# Editing a nanobody against a TNase-like domain-containing protein

The target is a TNase-like domain-containing protein: MIVNVQPYNAIVVGKGYKCVSKFVFDGDTLKLDFKGFEFTARLQWIDTPETQNFKKSTEPAMLKHWAWAERAKTALMDLVYQKSIIAVPLEKDRFDRWVCDCYINRISAANNIQIQLCKAGLAVSYLPFGRHDFINRELVLLRGVITETANANRKKIGIWSEPNFILPADFKKLPYPSKPENQN

The starting nanobody, numbered sequentially along its chain, is: QWQLVESGGGLVQAGGSLRLSCTASGRTFNIDAMGWYRQTAGNEREWVAYINYDGNTDYADSVKGRFTISRDNAKNTVYLQMNSLKPEDTAVYYCAAGSGYNLSPELWKETASWGQGTPVTVSS

In silico complex, binder last:
Amino acid sequence: MIVNVQPYNAIVVGKGYKCVSKFVFDGDTLKLDFKGFEFTARLQWIDTPETQNFKKSTEPAMLKHWAWAERAKTALMDLVYQKSIIAVPLEKDRFDRWVCDCYINRISAANNIQIQLCKAGLAVSYLPFGRHDFINRELVLLRGVITETANANRKKIGIWSEPNFILPADFKKLPYPSKPENQN
Amino acid sequence: QWQLVESGGGLVQAGGSLRLSCTASGRTFNIDAMGWYRQTAGNEREWVAYINYDGNTDYADSVKGRFTISRDNAKNTVYLQMNSLKPEDTAVYYCAAGSGYNLSPELWKETASWGQGTPVTVSS
Repeated sequence: MIVNVQPYNAIVVGKGYKCVSKFVFDGDTLKLDFKGFEFTARLQWIDTPETQNFKKSTEPAMLKHWAWAERAKTALMDLVYQKSIIAVPLEKDRFDRWVCDCYINRISAANNIQIQLCKAGLAVSYLPFGRHDFINRELVLLRGVITETANANRKKIGIWSEPNFILPADFKKLPYPSKPENQN
Repeated sequence: QWQLVESGGGLVQAGGSLRLSCTASGRTFNIDAMGWYRQTAGNEREWVAYINYDGNTDYADSVKGRFTISRDNAKNTVYLQMNSLKPEDTAVYYCAAGSGYNLSPELWKETASWGQGTPVTVSS
């Protein structure tokens, strides 16, 4: 048996890696490739609507949530398609994914994928409780995702235009849509 | 969207084997799932098998243990290896590809891209 073993096994936390996208799982999770080394990246400090995952429902709230999940996924697909992506890995989560900050072409707020998704009203920002040791890049990013989430809400952009939309964190708690990815 | 082309159908005796192939072309970035349906005259298309990008599979009960679905992501191609064929496997087999990771067969019927079909006849 020949296994395609990746030659690069040691990720340095905080270092930027020039990657290409291989696959988008949902609005906040994608597979990246760095010089033949593939890894799953989970976008830091945002959450996007949850995909359906074989569940069925006729409830309008569920159908609307899943429709926005597909829009968020499509937006991420369009952002990363045939683009150079700088991924900054920060930690492995309990699902063996790299929590990453991701940028199209180069590191900047304008090129950050998380900020772009929040601006489009397709992601909701989260606060990183208990941390007070942010470097400048992280402060710019955190301000960006918070600000753009608030702006999208105020302007009723994306999910914020949807009456009674169930936010991703609340949707994960519903007993009806048990999700294999419910810790996103 | 994707254009899907099936091949590999034909006539085979009961107990025999066939291998169907289906290749996607066009904008093939991020084909989430591929699968196979089959249809007999006067009936709705019946789900047969499903495979997602990571290689996770599922099968209709009527084909479990006899059919194997596999996928070559680099070639955007899905295969259906059909062993121990029975006359009731006679149908037109359709390749399907869809968006949505782990999507249900019911949703696929309404949102999937479809091939033109490849006929399979299993003689007694």

All structures and binding outcomes here are computed predictions, not measurements.

## CDR1 and CDR2 beside the target's Phe23 strand

What happens with aspartate in place of the binder's Asn30, a CDR1 residue that rests against target Phe23, Val24 and Met77 and hydrogen-bonds to the Val24 backbone? The edit is predicted to be severely damaging, so the starting design remains the template, the best design so far and the base for each new edit. No reliable bound arrangement emerges. Aspartate has nearly asparagine's shape, but its side chain cannot donate a hydrogen bond, and its charge probably sits poorly among nonpolar neighbours.

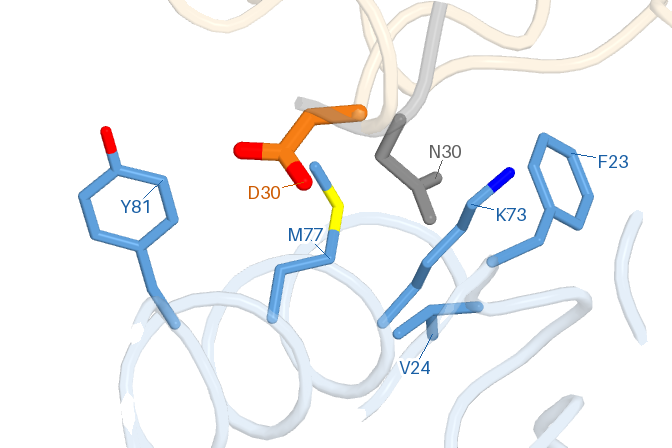
Aspartate (orange) in place of binder Asn30 (gray), with target residues including Phe23, Val24 and Met77 in blue. Throughout, dashed lines are the polar contacts of just the one model drawn; the text goes by what most predictions agree on, which may be fewer bonds.

How does asparagine fare in place of binder Asp32, which touches target Phe23 and forms a salt bridge with target Lys73? It is expected to reduce affinity relative to the template, and the binder's placement becomes uncertain. Since the two side chains are alike in size, the missing negative charge opposite the lysine is the likely cause.

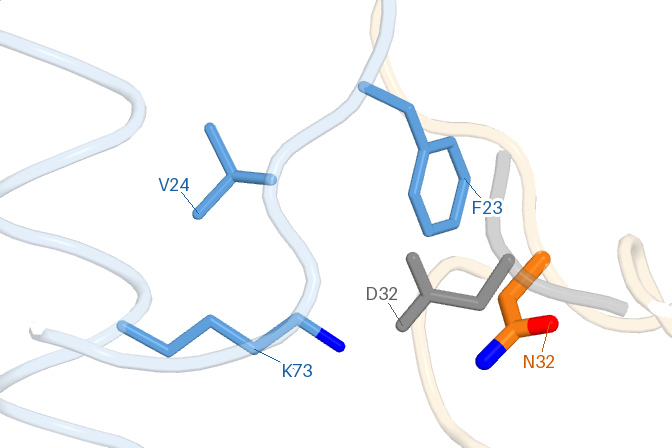
Asparagine in place of binder Asp32, near target Phe23, Val24 and Lys73.

In CDR2, what comes of valine in place of Tyr53, which lies against target Phe23? This round is predicted to be damaging and gives no dependable model of the complex. A short, branched side chain presumably cannot cover the phenylalanine as tyrosine does.

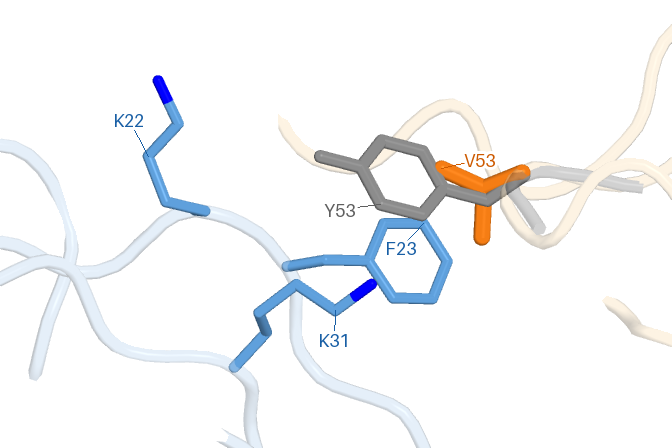
Valine in place of binder Tyr53, overlaid on the template's pose beside target Lys22, Phe23 and Lys31.

What about isoleucine in place of binder Asn30, amid the nonpolar side chains of target Phe23, Val24 and Met77? The edit is expected to reduce affinity sharply, and its contacts cannot be assigned. Hydrophobicity apparently does not make up for losing the small amide and its hydrogen bond to the target's backbone.

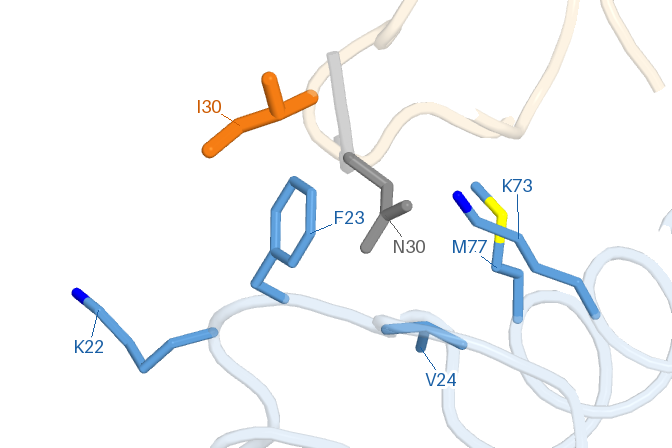
Isoleucine in place of binder Asn30, with target Phe23, Val24 and Met77.

What does glutamate do in place of binder Asp54, the salt-bridge partner of target Lys31? It is predicted to be advantageous, and this variant becomes the template. Glu54 lies against target Phe25 instead of pairing with the lysine. Binder Tyr53 also reaches Phe25, while binder Arg27 loses its salt bridge to target Asp78. The extra methylene may allow packing around Phe25 that outweighs the lost charge pairs.

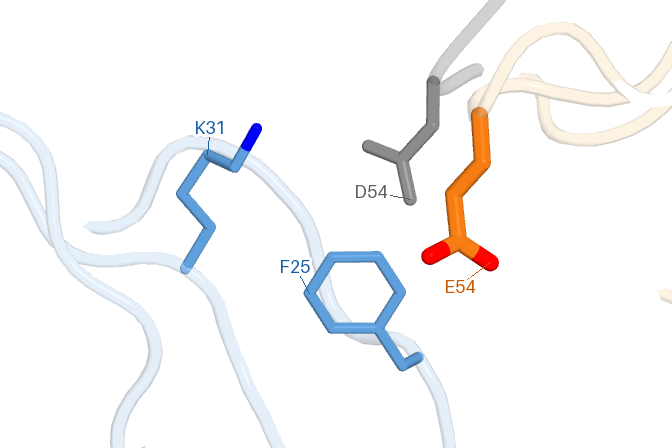
Glutamate in place of binder Asp54, with target Phe25 and Lys31.

With binder Tyr53 now touching both Phe23 and Phe25 of the target, how does asparagine do in its place? The change is predicted to be very damaging, leaving no trustworthy pose. A small polar amide probably offers too little surface to the two rings.

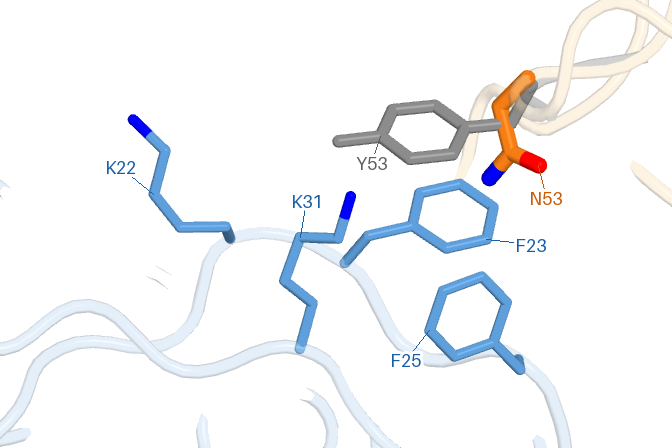
Asparagine in place of binder Tyr53, superposed on the template's pose near target Phe23, Phe25 and Lys31.

## Along the helix bearing Lys73 and Met77

What follows from tyrosine in place of Ser99, a CDR3 residue whose backbone hydrogen-bonds to target Lys73? The edit is predicted to be tolerated, with about the same affinity, and the template keeps serine. Tyr99 preserves the bond and adds contact with target Met77, to no evident benefit. A bond made through the backbone can survive a new side chain, which may explain the indifference.

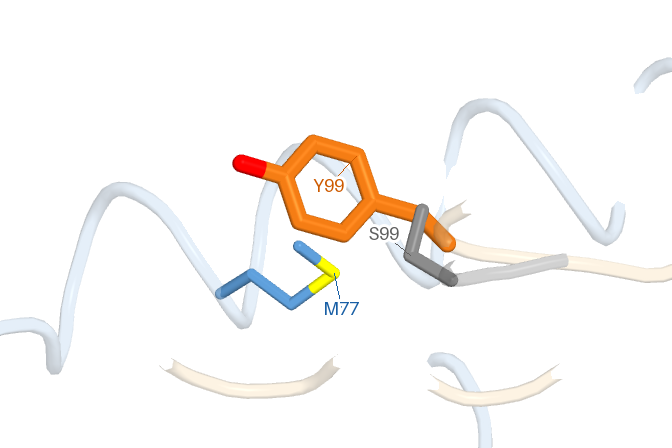
Tyrosine in place of binder Ser99, beside target Met77.

What if the binder takes two edits together: tyrosine in place of Phe29, which leans on target Met77 and Tyr81, and leucine in place of Ser104, which has no consistent target contact? The pair is expected to enhance affinity, and both edits enter the template. Tyr29 keeps the packing and adds a hydrogen bond to the backbone of target Met77, while Leu104 likewise finds no lasting partner. The new hydroxyl is a plausible explanation, but neither edit is tested alone, so neither can take the credit.

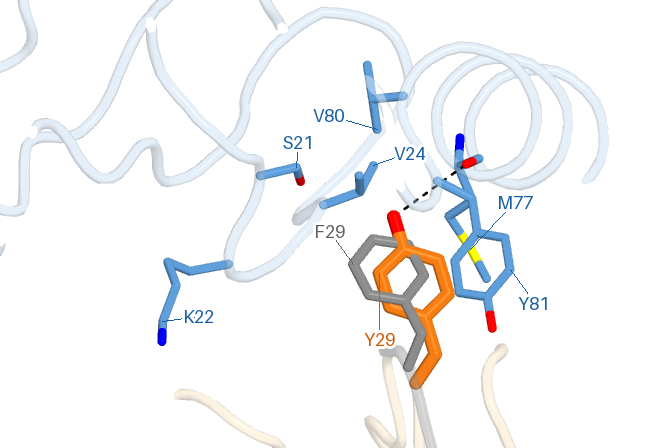
Tyrosine in place of binder Phe29, with target Val24, Met77, Val80 and Tyr81.

## CDR2 between the strands and the Phe54 loop

How does lysine behave in place of binder Tyr53, which in this template contacts target Phe23 and Phe25 and hydrogen-bonds to target Lys31? It is expected to reduce affinity greatly, and the binder cannot be positioned with confidence. Lysine lacks the flat ring, and its charge may be repelled by the target's lysine.

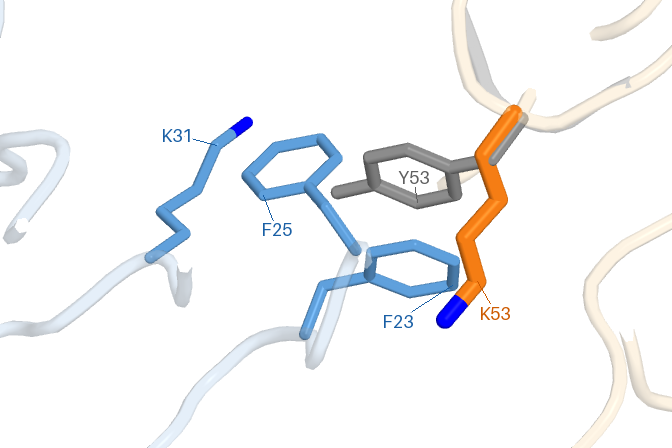
Lysine in place of binder Tyr53, laid over the template's pose with target Phe23, Phe25 and Lys31.

What is the effect of isoleucine in place of binder Asn56, which sits against target Phe54? Predicted affinity is essentially unchanged, and the edit is not carried forward. Ile56 only grazes target Asn53 and Phe54, and binder Tyr101 loses its contact with target Asn53. This suggests that close packing by the side chain at position 56 contributes little.

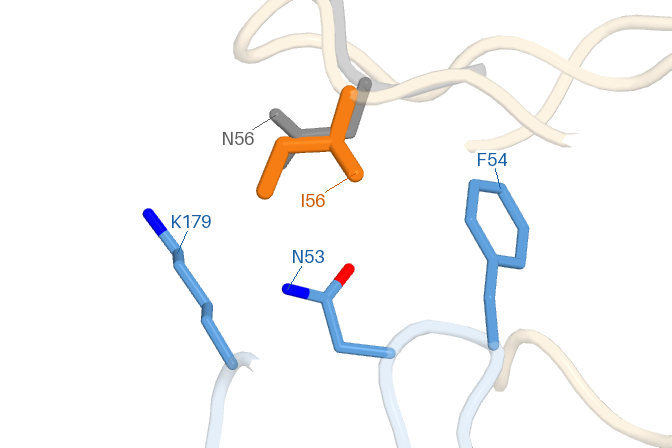
Isoleucine in place of binder Asn56, with target Asn53, Phe54 and Lys179.

And proline in place of the same Asn56, next to target Phe54? This edit is predicted to be highly damaging. Pro56 makes no sustained contact with the target. Binder Leu104 now touches target Lys56, but binder Asp58 loses its salt bridge to that lysine, and the hydrogen bonds from binder Tyr53 and Ser99 to target Lys31 and Lys73, respectively, disappear. Because isoleucine is tolerated here, the likely cause is proline's constraint on the backbone, which could reshape CDR2 and shift the binder.

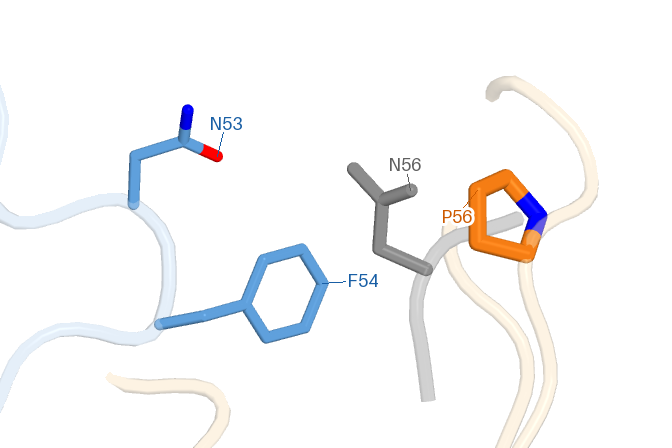
Proline in place of binder Asn56, near target Asn53 and Phe54.

## Around the target's Tyr81, Met77 and Phe23

What results from leucine in place of both Tyr29 and Tyr53 of the binder, the first touching target Met77 and Tyr81, the second target Phe23, Phe25 and Lys31? Together the edits are expected to reduce affinity steeply, with no clear binding mode. Leucine is hydrophobic but has neither a ring nor a hydroxyl, so packing and hydrogen bonding may both suffer. The share of each edit is unknown.

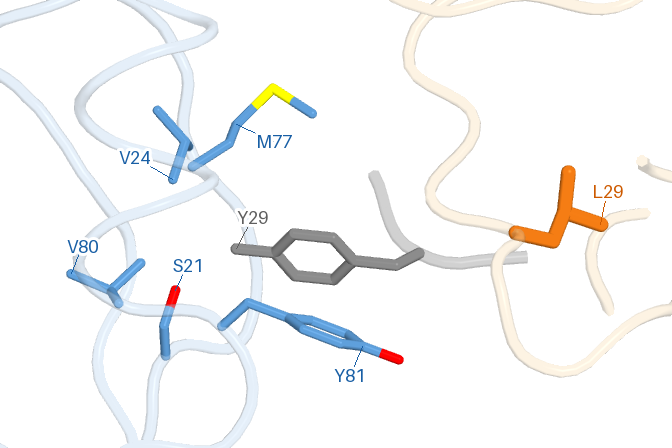
Leucine in place of binder Tyr29, overlaid on the template's pose near target Met77, Val80 and Tyr81.

How does the binder respond to glycine in place of Arg27, a CDR1 residue that lies along target Tyr81 and hydrogen-bonds to it? The edit is predicted to be strongly damaging, and the modelled complex is too uncertain to read. Glycine removes the whole side chain and may also loosen the loop that carries Tyr29 and Asn30.

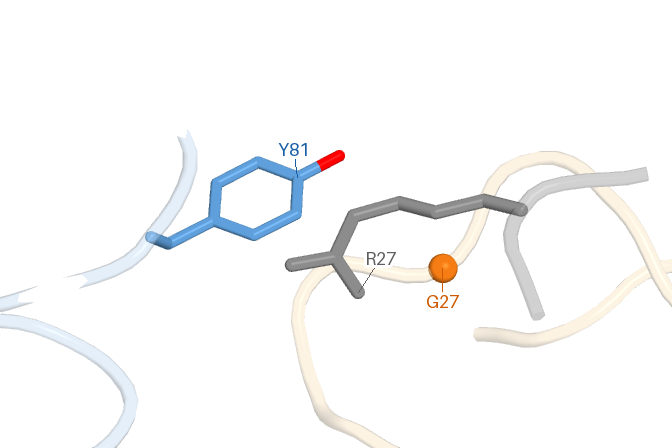
Glycine in place of binder Arg27, beside target Tyr81.

What of tryptophan in place of binder Asn30, still against target Phe23, Val24 and Met77, combined with threonine in place of binder Ser99, whose backbone bonds to target Lys73? A large reduction in affinity is expected, and no convincing pose appears. The bulky indole may not fit where the amide does, in line with the other edits at position 30, although threonine's part cannot be separated out.

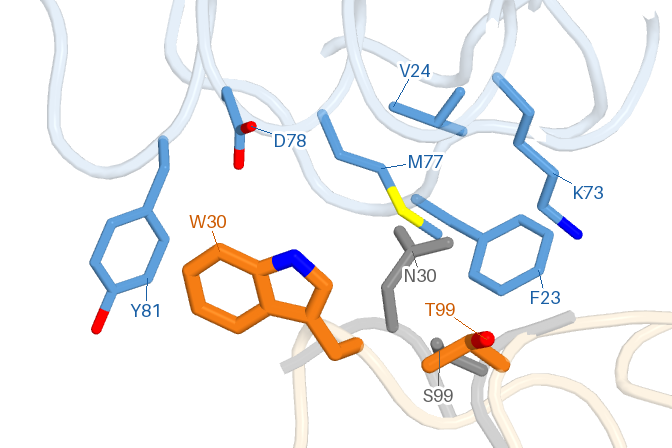
Tryptophan in place of binder Asn30 and threonine in place of Ser99, with target Phe23, Val24, Lys73 and Met77.

How does tryptophan serve in place of binder Tyr53, against target Phe23, Phe25 and Lys31? It is predicted to be severely damaging, and its contacts remain unresolved. Aromatic character alone seems insufficient: the site probably favors tyrosine's particular size and the placement of its hydroxyl.

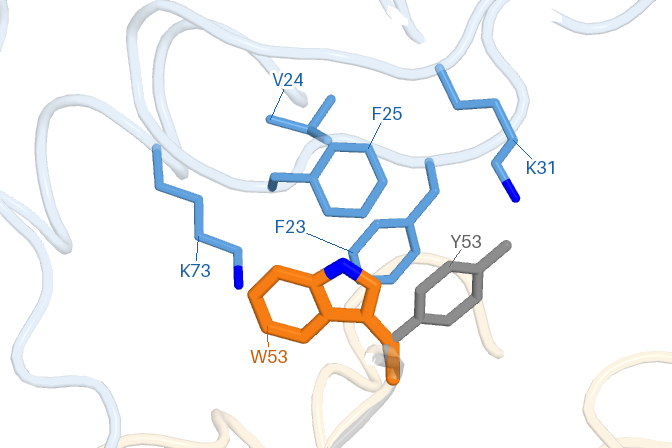
Tryptophan in place of binder Tyr53, superposed on the template's pose with target Phe23, Phe25 and Lys31.

## CDR3 between the Phe54 loop and Glu70

What happens with serine in place of binder Tyr101, which rests on target Asn53 and Phe54 and hydrogen-bonds through its backbone to target Glu70? The edit is predicted to be advantageous and joins the template. Ser101 keeps the backbone bond, adds a side-chain hydrogen bond to Glu70 and touches target Thr51. Elsewhere, binder Tyr50 gains a hydrogen bond to the backbone of target Asn53, binder Asp58 meets target Phe54, and binder Asn102 hydrogen-bonds to target Gln52. The smaller residue may let CDR2 and CDR3 settle more closely around this target loop.

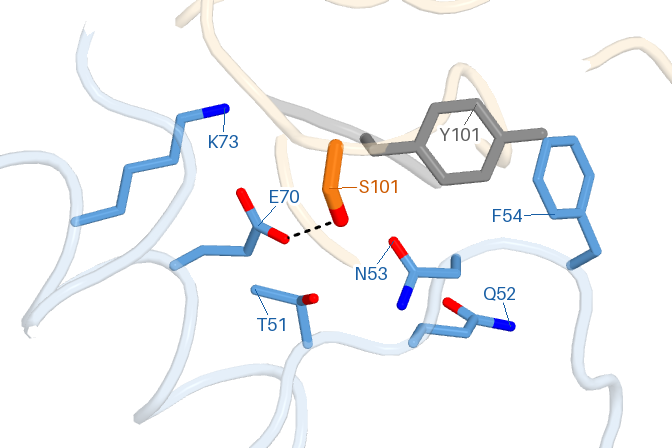
Serine in place of binder Tyr101, with target Thr51, Asn53, Phe54 and Glu70.

## The whole interface

The highest-ranked design of the series is: QWQLVESGGGLVQAGGSLRLSCTASGRTYNIDAMGWYRQTAGNEREWVAYINYEGNTDYADSVKGRFTISRDNAKNTVYLQMNSLKPEDTAVYYCAAGSGSNLLPELWKETASWGQGTPVTVSS

It differs from the start by Tyr29, Glu54, Ser101 and Leu104. Its predicted binding is far better, and its interface is modelled with confidence.

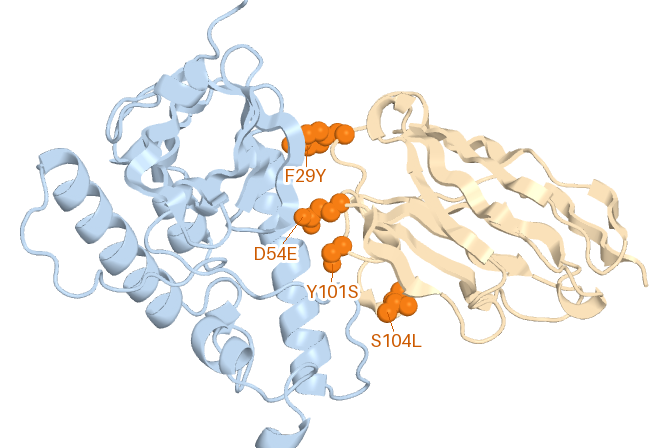
The final complex, with the target pale blue, the binder pale orange and the side chains that differ from the start as orange spheres.

The predictions favor a binder that covers the target's Phe23, Phe25, Met77 and Tyr81 with side chains that combine packing with well-placed polar groups. In CDR1, that means asparagine at 30 for the target's Val24 backbone, a negative charge at 32 for target Lys73, and arginine over glycine at 27. Tyrosine at 29 suits target Met77 and Tyr81, though its advantage is seen only alongside Leu104. In CDR2, the preference is for tyrosine at 53, spanning target Phe23, Phe25 and Lys31, and glutamate over aspartate at 54.

The binder's Tyr50, Asn56 and Asp58 gather around target Phe54, with Asp58 also pairing with target Lys56. In CDR3, a small hydrogen-bonding serine is favored over tyrosine at 101, facing target Glu70, while Leu107, never varied here, supplies nonpolar contact with target Trp66 and Ala67. There is some latitude at binder positions 56 and 99, which accept isoleucine and tyrosine respectively. The predictions argue against proline at 56, neutralizing Asp32, putting an acidic or hydrophobic residue at 30, and exchanging Tyr53 for a smaller, positively charged or bulkier side chain.